The target is a nucleotidyltransferase family protein from Bacteroidota, with the sequence: MTDRKKQLISYLENCPQIIDTLKICNDYGLPEYYLAGGAVTQLLWNNILGRPNLENVKDFDIVYYCDTEDSLVEKSHQRNIEKIAAHTFKLDITNQAYVYQWYPKKFGSVIEKFSTTRQGIETWLSAFAIGVRMESDKLEIFAPYGLDDAFDMIVRPNRLTMTKNNYVIMTKSFKSRWHNINILPWD

The starting minibinder has the sequence: METPEQKLRRAMRELRRRHERGGPNALTQDDFADGIVAVIYELARRAGANREQLRRLFQMGREFLAQ

The predicted pose of the binder on its target:
């Protein structure tokens, strides 16, 4: 386990809201689930900057994969899990099996149908392509592009999966809340 | 011994009764459907269900809700 992976695990273990959410997702049985993206990277940035764990964090993104349920069932999971959660953070729960159906309308790019949750995470910006799950009471990190962009506070574009306009809008939002981040230009 | 399918069917009938009972404590249609989804996942987790078994349980849930 790398030093940066160990450090991220330590930060996560010291965030009760994230740990409780992971335990709930695990006990509920979401297949191939990860708590991933924004909240993970934002928790990391807050710790690097010496701020409260969840300062300026608005919601937790939960991703999972189930192609044996209907696409509308994810709303049921969201309601069921939110009823159990003890914290007030919104849980955005998304079945990666159906992202290809709605992604073009929301983000302007076509995306392939996924066959795993990990494939969904692989399409995100490198700084946010970080997923966490709990297995046998231990945290497991999936970071297909490593942790360096997140730790170095670099936001790098992904021209394969988003448009320039969406990148600019998203990064302005991040910069307004974490002004120390280095947003690389679209080019 | 009761199979996961038999357990699911029994649980779905109970959820339907609670939905159809009326009054302020009756399950809404969403609560009924959400209850079925939660039971499917609990039974699948307890049984160690593979992908095909989970598909079958969800098919049963869809058919039950359509009745």
């Amino acid at each position: 386990m790398t030093d940066r992976k160990k450090q991220l695990i330590s930060y996560l273990e010291n965030c009760p809201q994230i740990i409780d959410t992971l335990k709930i997702c695990n006990d509920y049985g979401l297949p191939e689930y990860y708590l991933a993206g924004g909240a993970v990277t934002q928790l990391l940035w807050n710790n690097i900057l010496g701020r409260p764990n969840l300062e300026n964090v608005k919601d937790f993104d939960i991703v999972y994969y189930c192609d044996t349920e209907d696409s509308l069932v994810e709303k049921s999971h969201q309601r069921n899990i939110e009823k159990i959660a003890a914290h007030t953070f919104k849980l955005d729960i998304t079945n990666q099996a159906y992202v290809y159906q709605w992604y073009p309308k929301k983000f302007g790019s076509v995306i392939e149908k996924f066959s795993t949750t990990r494939q969904g995470i692989e399409t995100w910006l490198s700084a946010f392509a970080i997923g966490v799950r709990m297995e046998s009471d231990k945290l497991e990190i999936f970071a297909p592009y490593g942790l360096d962009d997140a730790f170095d506070m670099i936001v790098r574009p992904n021209r394969l999966t988003m448009t320039k306009n969406n990148y600019v809008i998203m990064t302005k939002s991040f910069k307004s809340r974490w002004h120390n981040i280095n947003i690389l230009p679209w080019d | 011994m009761e199979t996961p399918e038999q357990k699911l069917r029994r649980a779905m009938r109970e959820l339907r009764r609670r939905h159809e009972r009326g009054g302020p404590n009756a399950l809404t249609q969403d609560d009924f459907a959400d209850g079925i989804v939660a039971v499917i996942y609990e039974l699948a987790r307890r049984a160690g269900a593979n992908r095909e078994q989970l598909r079958r349980l969800f098919q049963m849930g869809r058919e039950f809700l359509a009745q």

All structures and binding outcomes here are computed predictions, with no experimental measurements behind them.

The first round makes the change R45→K in the binder's second helix, where the arginine hydrogen-bonds to the backbone of target D27. Given this change, the variant is expected to surpass the starting design in binding the target, and it becomes the baseline, the design on which further changes are made. The lysine bonds to the backbone of target N26 instead, and binder D34 gains packing against target R79. The shorter side chain may fit this stretch of backbone more comfortably while keeping the positive charge.

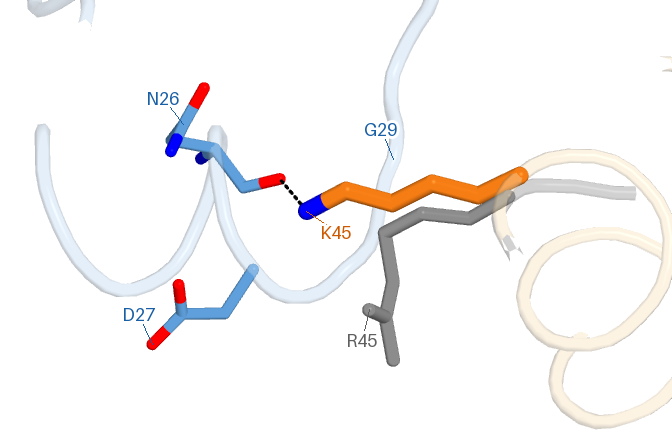
R45→K with target N26, D27 and G29, the old side chain in gray, the new in orange and the target residues in blue. The close-ups each come from a single predicted structure, whose polar contacts are dashed; the text follows the consensus of the predictions, so the two can differ.

The second round combines F32→L + F58→L. Binder F32 has no lasting target contact, whereas F58, in the third helix, rests against target E69 and V73. Probably, the pair leaves the binder binding far less tightly, and it is dropped. The variant cannot be placed reliably on the target. Smaller side chains could weaken either the interface or the binder's own packing, and this round cannot separate the two.

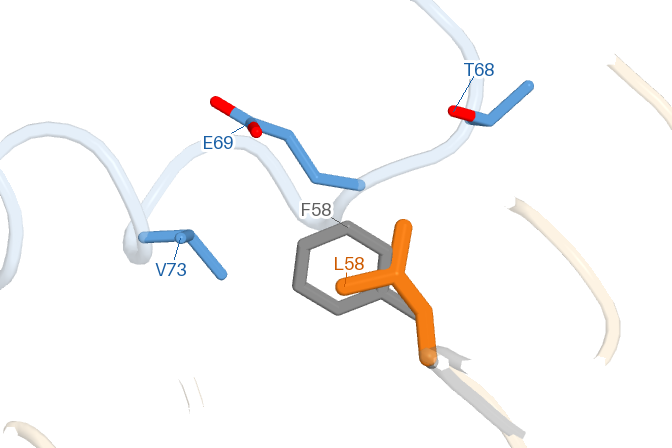
F58→L, overlaid on the earlier design's pose, with target T68, E69 and V73.

In the third round, D34→L replaces a second-helix aspartate that lies against target S76 and R79, hydrogen-bonding to the former and forming a salt bridge with the latter. It also has a backbone hydrogen bond with target N80. The variant is predicted to be a much worse binder than the baseline, so D34 stays. No dependable binding geometry emerges, plausibly because leucine offers neither a charge nor a side-chain acceptor to this polar patch.

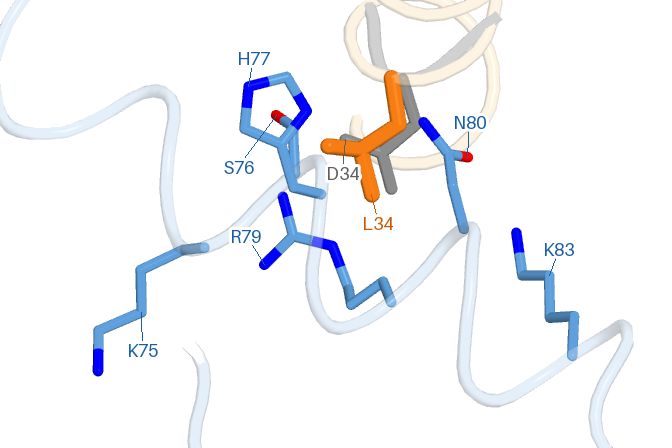
D34→L, overlaid on the earlier design's pose, with target K75, S76, H77, R79, N80 and K83.

The fourth round tests R51→M in the third helix, where the arginine forms a salt bridge with D67 in a target loop. The variant is expected to fall far short of the baseline in binding and is set aside. Its position on the target is uncertain. Methionine is long and flexible but uncharged, which suggests that reach alone is insufficient here.

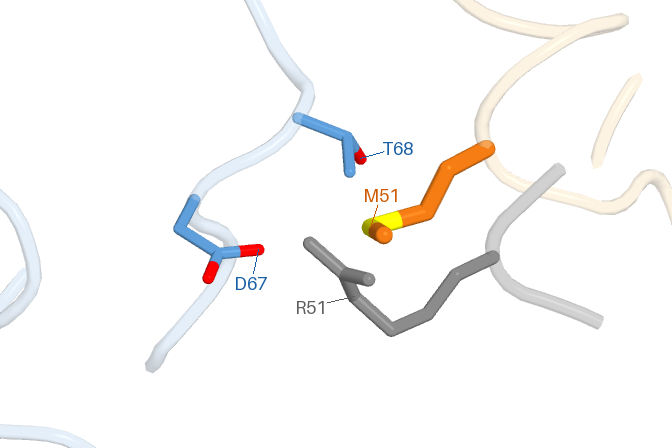
R51→M with target D67 and T68.

The fifth round pairs D34→N + V37→Q, altering the aspartate that engages target S76, R79 and N80 and a valine, one turn along, that sits against target V73 and S76. These changes probably weaken binding greatly, and neither is kept. No convincing complex is obtained. Asparagine removes the charge facing target R79, while glutamine puts a longer, polar group into a small packing site; either could be responsible.

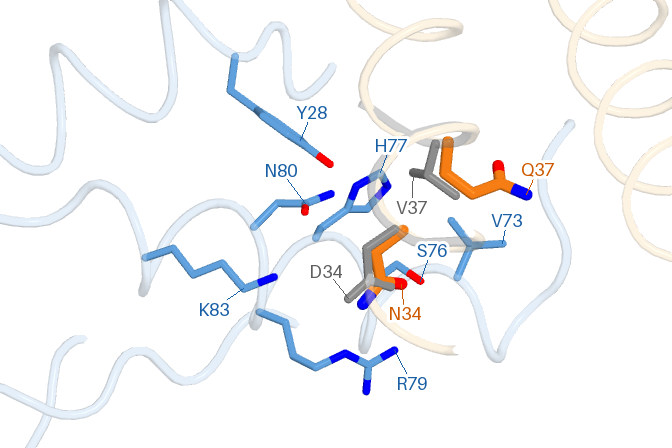
D34→N + V37→Q, overlaid on the earlier design's pose, with target Y28, V73, S76, H77, R79, N80 and K83.

The sixth round, R51→E + R55→A, concerns the third-helix arginines that respectively pair with target D67 and lean on target T68. The variant is modelled as a far worse binder, and the baseline stands. It has no well-defined placement. Repulsion between the new glutamate and target D67 would fit the result with methionine, although shortening binder R55 may also contribute.

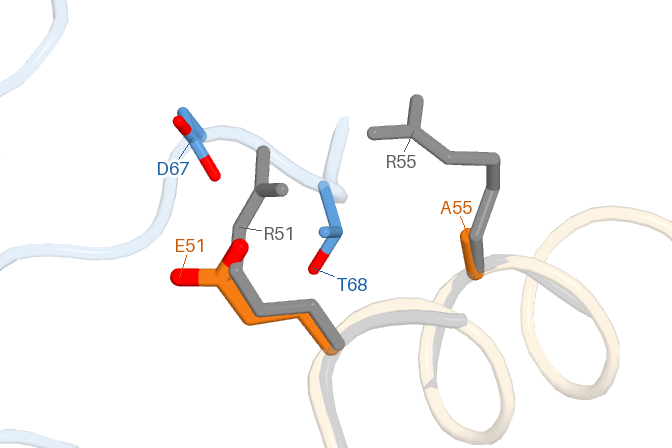
R51→E + R55→A, overlaid on the earlier design's pose, with target D67 and T68.

The seventh round introduces D30→Q in the second helix, where the aspartate only grazes target R79. The variant is expected to surpass the baseline in binding, and Q30 is carried forward alongside K45. The glutamine hydrogen-bonds to target R79 and lies against it, while binder D34 gives up its packing there but keeps the salt bridge. The extra length seems to matter more than the lost negative charge.

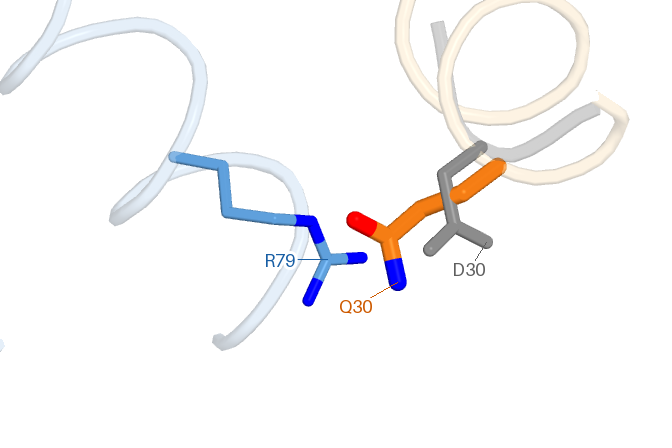
D30→Q with target R79.

The eighth round combines E42→A + F58→L. Binder E42, in the second helix, makes no persistent target contact, and F58 rests on target E69 and V73. Probably, the pair leaves the binder binding far more tightly, and both changes enter the baseline. A42 forms a backbone-to-backbone hydrogen bond with target Y28, and L58 retains contact with target E69. Binder K45 gains hydrogen bonding to target N26 and packing against N26 and G29, whereas binder V37 loses its packing with target V73, and binder Y41 with target Y28 and G29.

Removing a glutamate near target D27 may let the helix settle more favorably, but neither change is tested alone. Since F58→L is compatible with a gain here, F32→L becomes the likelier cause of the second round's loss, although the backgrounds differ.

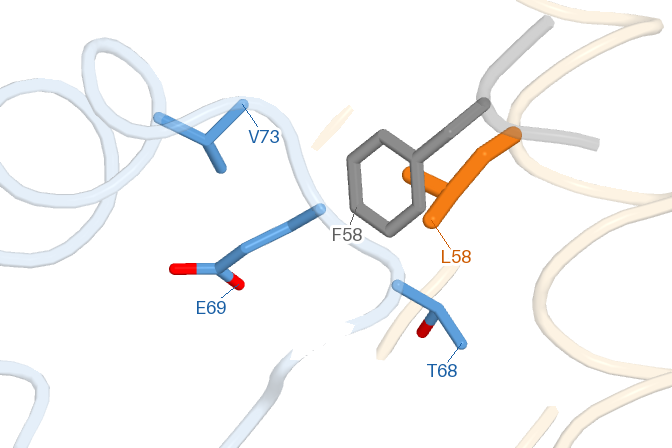
F58→L with target T68, E69 and V73.

In the ninth round, A42→L enlarges the alanine whose backbone bonds to target Y28. The variant is predicted to be about as good a binder as the baseline, which keeps A42. Leucine preserves the hydrogen bond, presumably because it involves only main-chain atoms, so small size does not appear essential here.

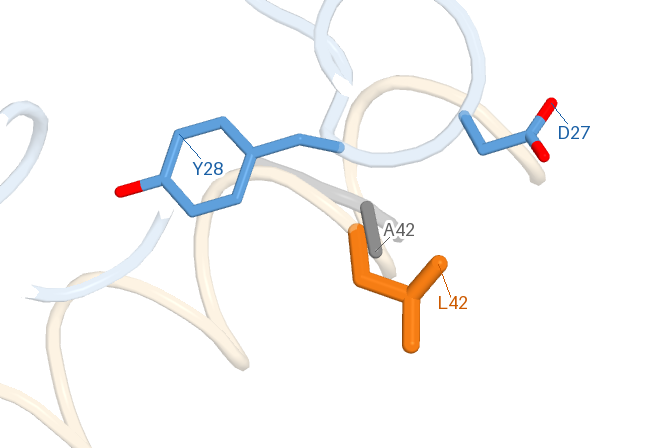
A42→L with target D27 and Y28.

The tenth round applies Q30→Y + L58→S to the residues that meet target R79 and E69, respectively. Given these changes, binding is expected to fall far below that of the baseline, and both are discarded. No reliable arrangement on the target is found. Tyrosine may be too bulky to reproduce the glutamine's bond, or serine too small and polar to replace the leucine's packing.

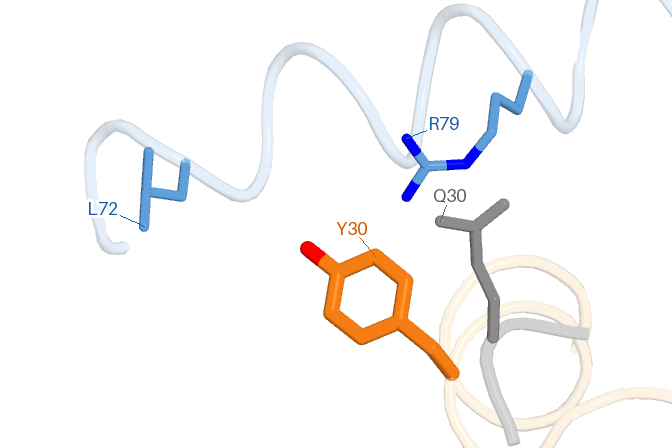
Q30→Y, overlaid on the earlier design's pose, with target L72 and R79.

The eleventh round, D34→N + G35→L, alters the aspartate bridging to target R79 and the adjacent glycine, which just brushes target N80. The binder probably holds the target far less tightly, and the baseline is unchanged. The binding geometry is again unresolved. Leucine could crowd the target helix, but the missing charge at binder position 34, shared with the third and fifth rounds, is also a plausible cause.

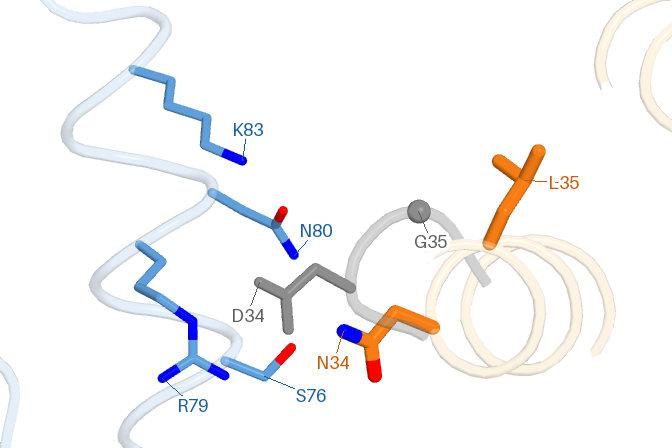
D34→N + G35→L, overlaid on the earlier design's pose, with target S76, R79, N80 and K83.

In the twelfth round, D31→E lengthens a second-helix residue that forms a salt bridge with target K83. The variant is computed to be roughly as good a binder as the baseline and is not adopted. The glutamate makes only marginal contact with target K83, while binder R55 regains contact with target T68. Either these shifts offset each other or the salt bridge contributes little.

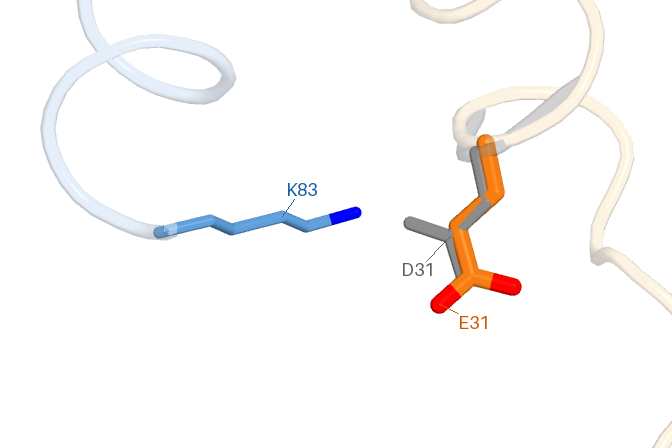
D31→E with target K83.

The thirteenth round makes R46→H at a second-helix position without a stable target contact. The variant is expected to match the baseline approximately in binding, and R46 remains. Histidine likewise finds no steady partner, suggesting that the interface depends little on this arginine.

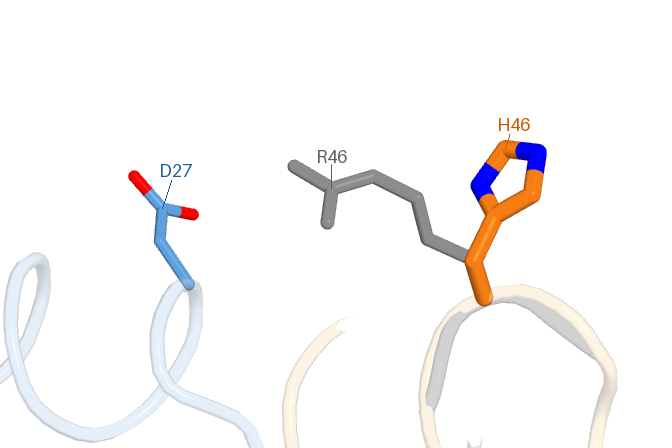
R46→H with target D27.

The fourteenth round joins Q30→E + D31→E, at the residues that hydrogen-bond to target R79 and pair with target K83. Probably, the changes leave the binder binding about as tightly, and neither is retained. E30 lies against target R79 and forms a salt bridge with it, while E31 scarcely reaches target K83. As D31→E alone is neutral, glutamate and glutamine seem interchangeable at position 30, again pointing to length over charge.

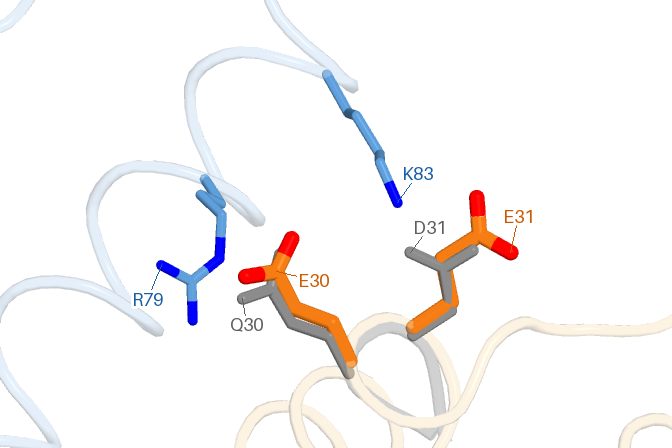
Q30→E + D31→E with target R79 and K83.

The fifteenth round tests D34→W + R51→K. The aspartate engages target S76, R79 and N80, and the arginine now touches target T68 as well as pairing with D67. The variant is predicted to be a much worse binder than the baseline and is rejected. It takes up no trustworthy position. Tryptophan probably disrupts the polar contacts, and lysine may not reproduce arginine's geometry, but their separate effects are unknown.

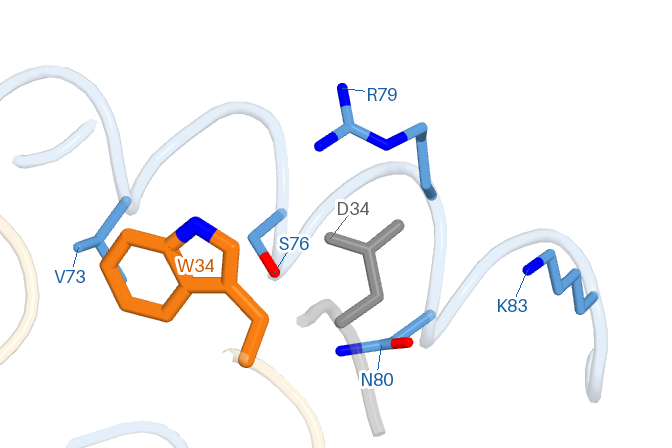
D34→W, overlaid on the earlier design's pose, with target V73, S76, R79, N80 and K83.

The sixteenth round places Q6→E in the first helix, where the glutamine has no sustained target contact. The variant is expected roughly to equal the baseline in binding, so Q6 stays. The glutamate also makes no contact, and its charge is probably too distant to matter.

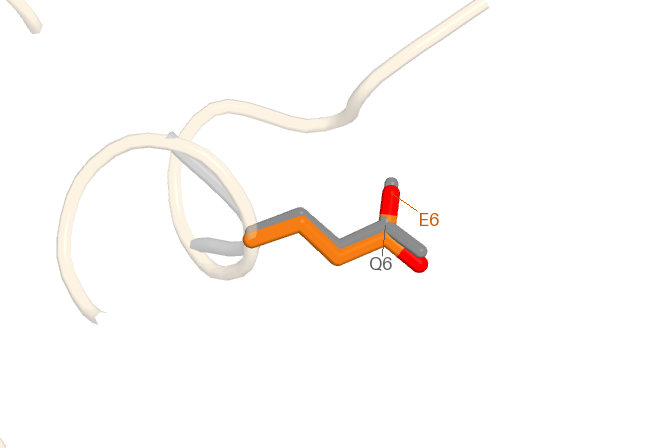
Q6→E, with no target residue near enough to be drawn.

The best design overall is the baseline set in the eighth round, carrying D30→Q + E42→A + R45→K + F58→L. It is predicted to bind far better than the starting design, through a confidently modelled interface, and has the sequence: METPEQKLRRAMRELRRRHERGGPNALTQQDFADGIVAVIYALAKRAGANREQLRRLLQMGREFLAQ

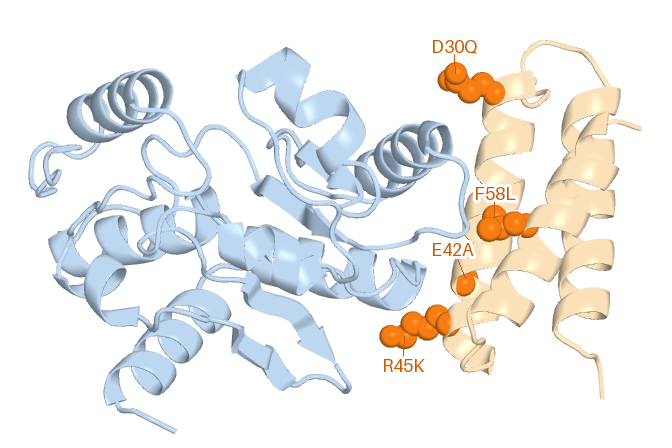
The whole final complex, with the target in pale blue, the binder in pale orange and the side chains that differ from the start as orange spheres.

Against this target, the predictions favor a binder with aspartate at position 34, facing target S76, R79 and N80, and arginine at 51, facing target D67 and T68. Every variant altering either fares far worse, including a single change at each. They also favor the reach of glutamine or glutamate at 30 toward target R79, and lysine over arginine at 45, where the final model shows contacts with target N26 and G29 and a salt bridge to E135. Alanine or leucine suits position 42, whose backbone bonds to target Y28, in company with leucine at 58 against target E69.

Binder V37 against target S76, A38 against target Y28, and Y41 among target P31, E69 and H77 also line the modelled interface, though none is varied alone. Binder position 31, near target K83, accepts either acidic residue, and positions 6 and 46 tolerate the changes tried. The predictions argue most clearly against removing the charges at 34 and 51. More tentatively, since the evidence comes from paired changes, they discourage tyrosine at 30, leucine at 32 or 35, glutamine at 37 and serine at 58.